A binder for the ClbS/DfsB family four-helix bundle protein from Aeromonas faces a mixed surface: aromatic and aliphatic side chains lie among charged ones, on both helices and loops. The chemical problem is to cover the oily parts without leaving polar groups buried and unpaired. Every structure and binding outcome here comes from computation, not measurement.

Target sequence: MGIPQDKAELLLVIDTNFGKLLKALQAVPENRVQELAMEGHSKGTSMSVANLVAYLIGWNELVIKWIERDAAGLPVDFPETGFKWNELGRLAQKFYRDYEGLAYPALLARLMAARARIVELIVTRSDDELYGC

Starting nanobody: QVQLVESGGGLVQAGGSLRLSCAASGSISSIIMMGWYRQAPGKERELVAAIFSFISSTYYADSVKGRFTISRDNAKNTVYLQMNSLKPEDTAVYYCAAQDFFFILAYWGQGTQVTVSS

Predicted starting complex, target first:
């Protein structure tokens, strides 16, 4: 019921929600992933499924960057170096460009790797929490 | 589903202090960021301060650095904004917000009015 239970619940929620997301993304036919059929992250823009995956990769790798820099005692530029919090639409467009050269299977593999790294970082932090209790 | 309830707003004279509270409930495990936004009439909403899961660093907008302090009580699932040395330009509706790890879902409180008189 204590700290290990709360950690286990966090990891289960991440695993369940990501599993549902991944199944949905894997069901999209590869010849349709570049269609601009969805409302974009900036008002008045559109995005493709490939853009959505790039957006998710970008945010998840950025969260990893925050955690790793903070743990190393280095300054963290929130949300990202060169971006302000009122520029999140511009940041989403950067994420789309950052991964636009990857084929869809490579996009999904990159997203899975980012998720795996986040899980690893959560597990490591739990060890620190045990020593602090 | 995450629910956020703010409290602590009000009217205060310039130079005064207020403490805002944001009680979070529901499925809060996947939240990476909780923060306070403010919006004055006719202005865009602005992130004022944020606190992050798994990260000791906090974020403050330049306009509030040294005057505002964000903190968290994990036992109560509550985030606080201590606002000191308040100025008339701090007058706004203050919103608590929470962001999930994937930045797909964001949750917002109802907002609490802070009014700083001269």
């Amino acid at each position: 019921m204590g700290i290990p239970q709360d950690k286990a619940e966090l990891l289960l929620v991440i695993d369940t929600n990501f599993g549902k997301l991944l199944k949905a993304l894997q069901a999209v036919p590869e010849n349709r992933v570049q269609e601009l059929a969805m409302e974009g992250h900036s008002k008045g823009t559109s995005m493709s499924v490939a853009n959505l995956v790039a957006y998710l990769i970008g945010w998840n790798e950025l969260v990893i960057k925050w955690i790793e820099r903070d743990a190393a005692g280095l300054p963290v530029d929130f949300p990202e170096t060169g971006f302000k919090w009122n520029e999140l639409g511009r940041l989403a467009q950067k994420f789309y460009r950052d991964y636009e050269g990857l084929a869809y299977p490579a996009l999904l593999a990159r997203l899975m790797a980012a998720r795996a790294r986040i899980v690893e970082l959560i597990v490591t932090r739990s060890d620190d929490e045990l020593y602090g209790c | 589903q995450v629910q956020l309830v703010e409290s602590g707003g009000g009217l205060v004279q310039a130079g005064g202090s207020l403490r805002l509270s944001c009680a979070a409930s529901g499925s809060i495990s996947s939240i990476i960021m909780m923060g306070w936004y403010r919006q004055a009439p006719g202005k865009e909403r602005e992130l004022v301060a944020a606190i992050f899961s798994f990260i000791s660093s906090t974020y403050y907008a330049d306009s509030v650095k040294g005057r505002f302090t964000i903190s968290r009580d994990n036992a109560k699932n509550t985030v606080y904004l201590q606002m000191n040395s308040l100025k008339p330009e701090d007058t706004a509706v203050y919103y608590c917000a929470a962001q999930d790890f994937f930045f797909i879902l964001a949750y917002w409180g109802q907002g609490t009015q802070v009014t700083v008189s001269s």

Residues are numbered sequentially along each chain, not by an antibody scheme. All swaps are in the binder, and each mutant is compared with the parent, the best design so far.

Does the mutant with I32->W, I55->W and F103->R bind more tightly than the parent?

Prediction: No, binding is far weaker. The mutant has no reliable pose, so its contacts cannot explain why. In the parent, binder I32 rests on target V63, I55 on target W66, I67 and D70, and F103 on target W59 and W66. Extra bulk or a charge may fit these spots poorly. The starting design stays.

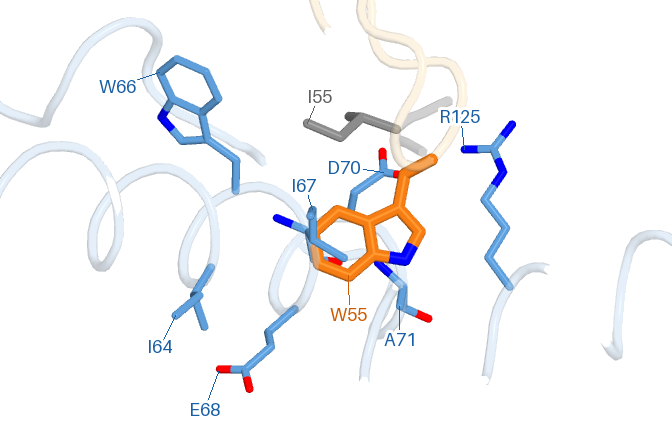
I55->W near target W66, I67 and D70, overlaid on the parent's pose, with the old side chain gray, the new one orange and target residues blue. Only one of the repeated predictions is pictured each time, with dashes for its possible hydrogen bonds; the description keeps to bonds found in a majority of the models.

What is the expected outcome of F54->G with F101->W?

Prediction: Likely improved. The pose shifts. In CDR2, G54 gives up the phenylalanine's contacts with target L10, I67 and I122 and forms a backbone hydrogen bond with target E129. In CDR3, W101 takes over that hydrophobic patch, keeps target I118 and adds V63 and L130. Removing one ring plausibly makes room for the larger one. This mutant becomes the parent.

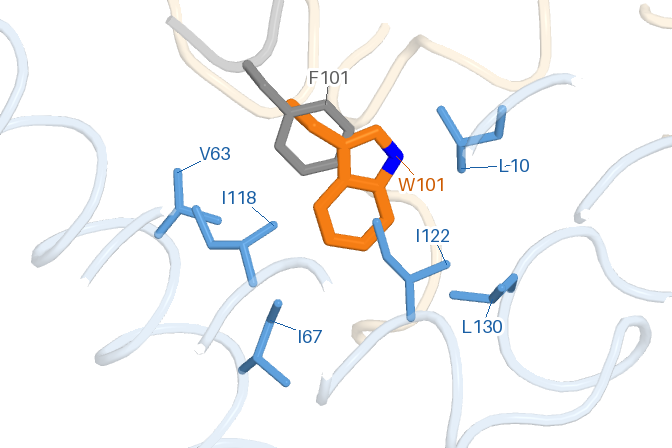
F101->W among target L10, V63, I67, I118, I122 and L130.

Is the mutant with W101->Y and F103->P at least as good as the parent?

Prediction: No, it falls far short. Y101 only grazes target N60 and I118, and P103 leaves target W59, V63 and W66 for a faint touch on L56. Both swaps uncover hydrophobic surface, which probably explains the loss.

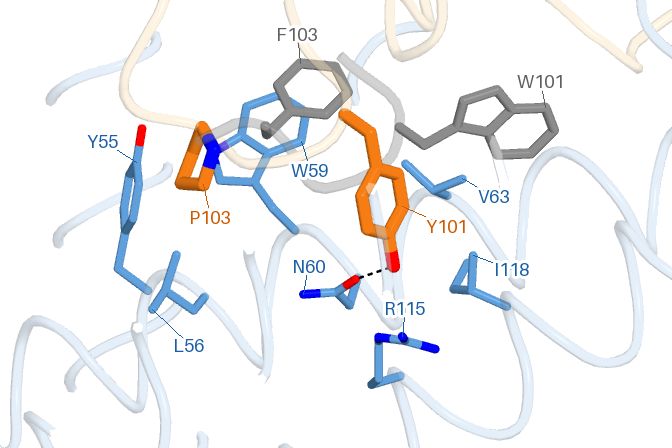
W101->Y and F103->P near target L56, W59, N60, V63 and I118.

Do S30->N, S53->E and S56->A compromise recognition of the target?

Prediction: Yes, recognition suffers. Binder positions 30 and 53 stay at the fringe. A56 loses the serine's side-chain hydrogen bond to target D70 but keeps the backbone one, and binder S29 and N74 lose their bonds to target Y131. No single swap can be blamed.

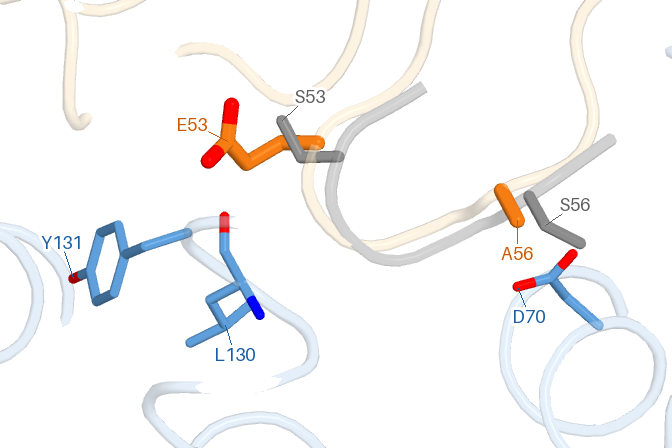
S56->A and S53->E with target D70, L130 and Y131.

Do F52->L, S57->R and Y59->Q make a better, worse or equivalent binder?

Prediction: A worse binder. L52 still meets target W66 and F78, but Q59 loses target W85, and R57 gives up the serine's hydrogen bonds to target D70. A small hydroxyl seems to suit this carboxylate better than a long arginine, despite the opposite charges.

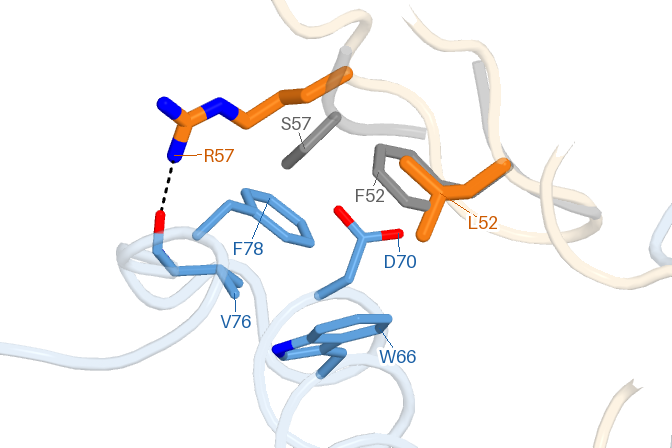
S57->R and F52->L near target W66, D70, V76 and F78.

Before ordering the mutant with I55->L and Y59->F, should we expect better or worse binding?

Prediction: Neither, it is about the same. L55 keeps the isoleucine's contacts and adds target F78, while binder I32 slips off target V63. F59 still lies against target F78 and W85, suggesting that the tyrosine hydroxyl is dispensable. The parent stays.

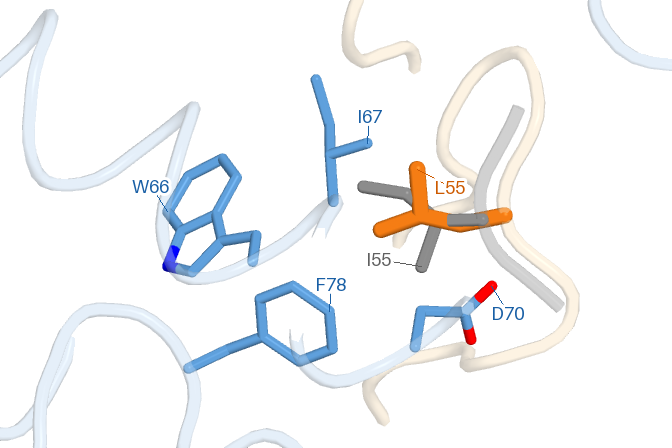
I55->L against target W66, I67, D70 and F78.

Does the mutant with Y59->R and F103->L hold the target more tightly?

Prediction: No, much less tightly. R59 gains a hydrogen bond to the backbone of target V76 but loses W85, and L103 no longer reaches target W66. Each swap removes a ring from beside a tryptophan, a likely cost.

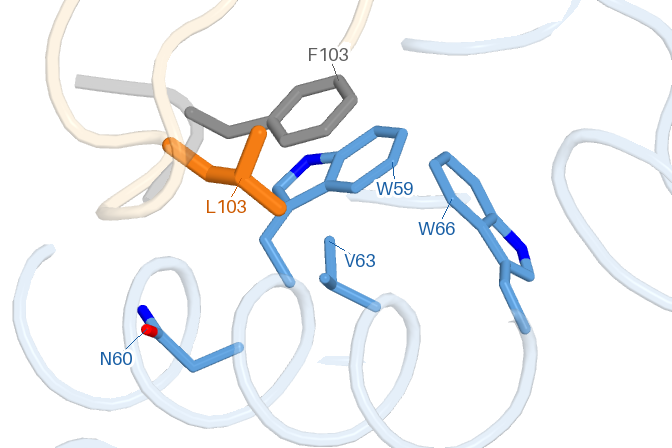
F103->L with target W59, N60, V63 and W66.

How are F52->D and F103->H expected to affect binding?

Prediction: Likely severely impaired. No dependable pose emerges. Both parent phenylalanines touch target W66, and a carboxylate and a polar imidazole are presumably poor substitutes on that aromatic surface.

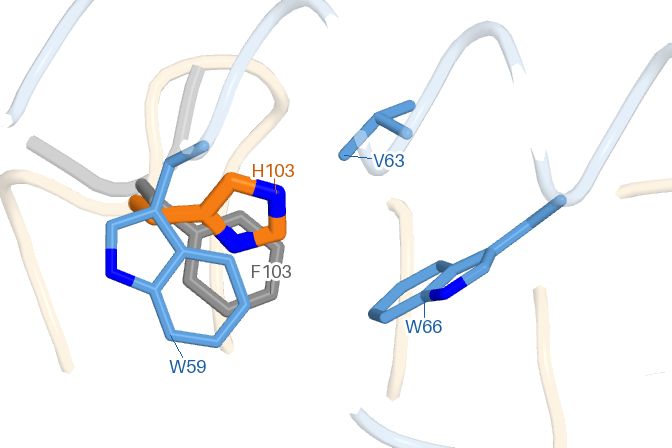
F103->H overlaid on the parent's pose beside target W59, V63 and W66.

Does the mutant with S29->A and I55->V clear the bar set by the parent?

Prediction: Yes, it roughly matches it. A29 trades target Y131 for contact with E9. V55 retains target W66, I67 and D70, so a smaller aliphatic side chain appears sufficient. Neither swap is carried forward.

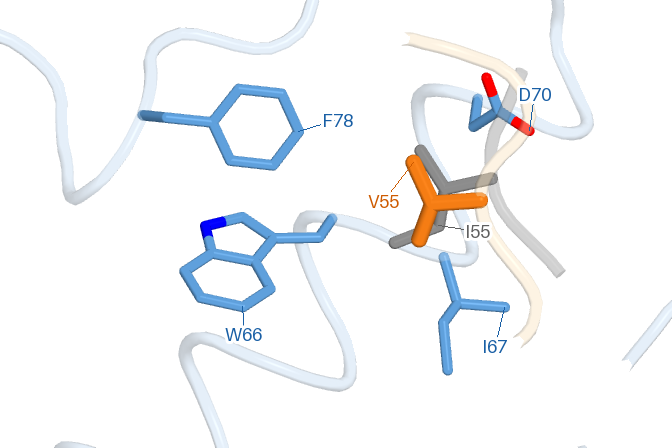
I55->V near target W66, I67, D70 and F78.

Is recognition compromised by S53->A, S56->R and F102->D?

Prediction: No, recognition improves. A53 remains peripheral, and R56 keeps only the backbone bond to target D70. D102 gives up packing on target I14, N60, R115 and I118 and just brushes N17, L56 and R115. Attraction to the positive R115 may help, but the contacts do not account for the gain. All three swaps enter the new parent.

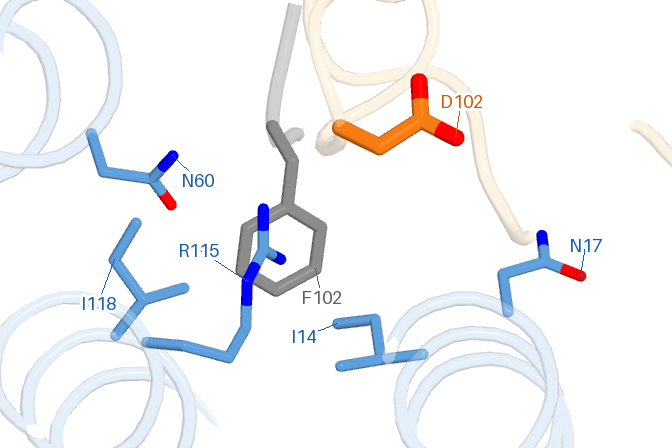
F102->D near target I14, N17, N60, R115 and I118.

With S29->D and D102->Y, is the binder better, worse or equivalent?

Prediction: Worse. Y102 adds packing on target I14, F18 and R115, but D29 loses the serine's hydrogen bonds to target D6, E9 and Y131. Placing a carboxylate near those two acidic residues may cause repulsion.

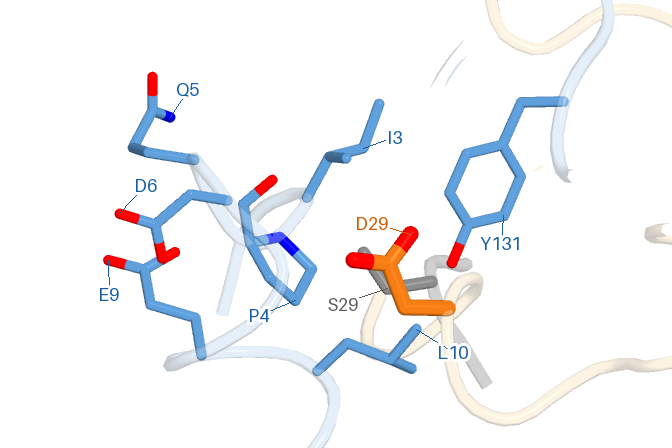
S29->D near target Q5, D6, E9, L10 and Y131.

If we order the mutant with F52->Y and S57->N, can we expect it to bind better or worse?

Prediction: Worse; binding drops. Y52 keeps target W66 and F78, while N57 keeps D70 and adds hydrogen bonds to the backbone of target L74 and V76. These contacts do not explain the drop, though burying extra polar groups can cost more than their bonds repay.

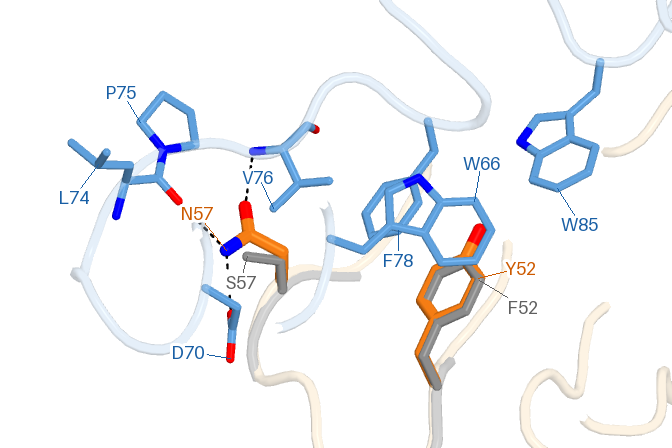
S57->N and F52->Y with target W66, D70, L74, V76 and F78.

Do R56->N and D102->L tighten binding?

Prediction: No, binding is essentially unchanged. N56 preserves the backbone bond to target D70, which needs no particular side chain. L102 packs against target I14 and F18, perhaps offsetting the lost charge attraction. The parent is retained.

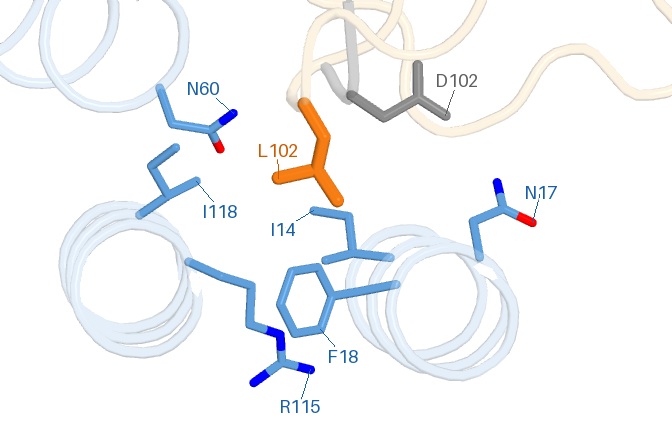
D102->L near target I14, F18, N60 and R115.

What outcome is expected from I28->G with S29->T?

Prediction: Likely improved. CDR1 changes its contacts. Position 28 leaves target Q5 and bonds through its backbone to N17, while T29 loses the serine's hydrogen bonds. Binder V2 and I31 now pack on target I3, with I31 also pairing backbone to backbone. Glycine's flexibility may permit this arrangement. The mutant becomes the parent.

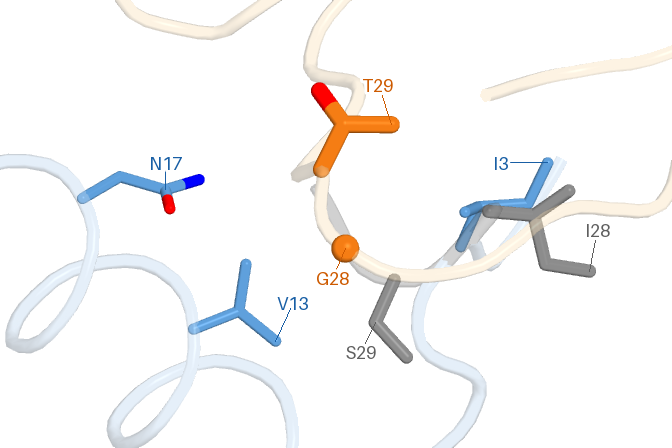
S29->T and I28->G near target I3, V13 and N17, with the old binder overlaid on the new pose.

Is the mutant with G28->I and I55->V at least the parent's equal?

Prediction: No, it falls short. I28 finds no stable partner, and the bond to target N17 and the contacts with target I3 disappear. V55 keeps its neighbours and was tolerated earlier, so losing the glycine is the likelier cause.

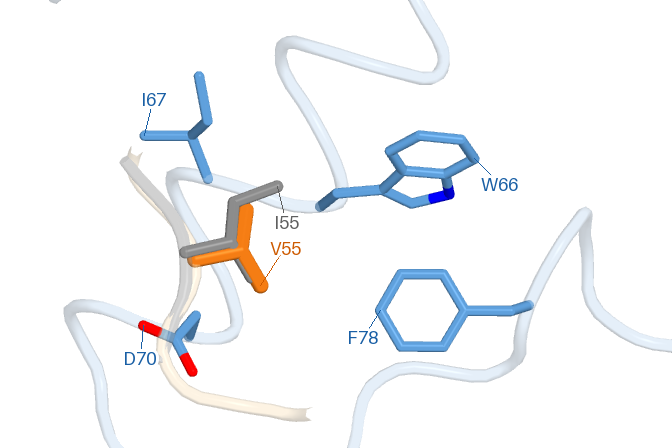
I55->V beside target W66, I67, D70 and F78.

Do S30->N, M33->I and F52->L compromise recognition?

Prediction: Yes, badly. N30 settles against target V13, but I33 and L52 both lose target W85, which the parent's methionine and phenylalanine reach. The contacts with target I3 also vanish. Either loss could contribute.

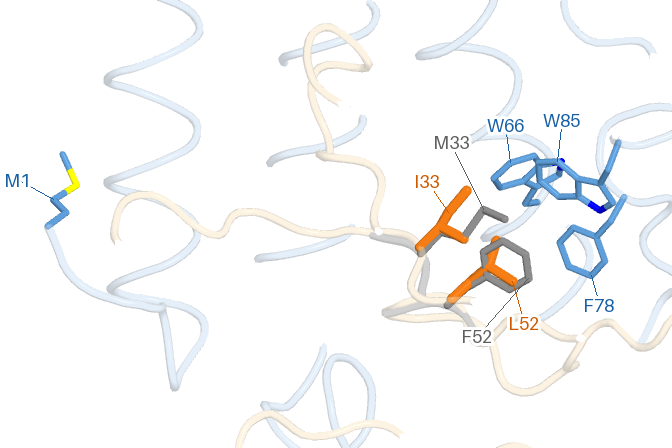
F52->L and M33->I with target M1, W66, F78 and W85.

The best design overall carries I28->G, S29->T, S53->A, F54->G, S56->R, F101->W and F102->D. It is predicted to bind far better than the starting nanobody, with a confidently modelled interface.

Final nanobody: QVQLVESGGGLVQAGGSLRLSCAASGSGTSIIMMGWYRQAPGKERELVAAIFAGIRSTYYADSVKGRFTISRDNAKNTVYLQMNSLKPEDTAVYYCAAQDWDFILAYWGQGTQVTVSS

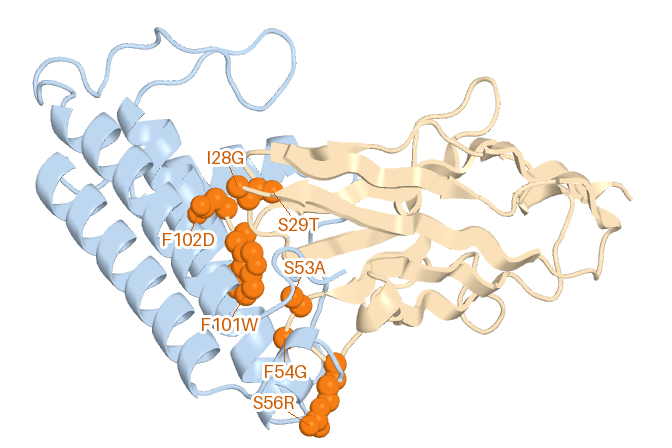
The final complex, with the target pale blue, the binder pale orange and side chains that differ from the start as orange spheres.

The predictions favor a hydrophobic core built from CDR3 and CDR2. Binder W101, paired with G54, covers target I14, V63, I67, I118 and I122. F103 lies on target W59 and W66, while F52, M33 and an aromatic ring at 59 cover target F78 and W85 between them. Position 55 accepts isoleucine, leucine or valine.

Around this core, they favor S57 for hydrogen bonding to target D70 and G28 for the CDR1 arrangement that engages target I3 and N17. Binder positions 56 and 102 are more tolerant, although D102 ends with a salt bridge to target R115 and a hydrogen bond to N60.

They disfavor replacing F52, W101 or F103, or losing the ring at 59, though each of those changes comes alongside other swaps. Added contacts alone are no guarantee of better predicted binding.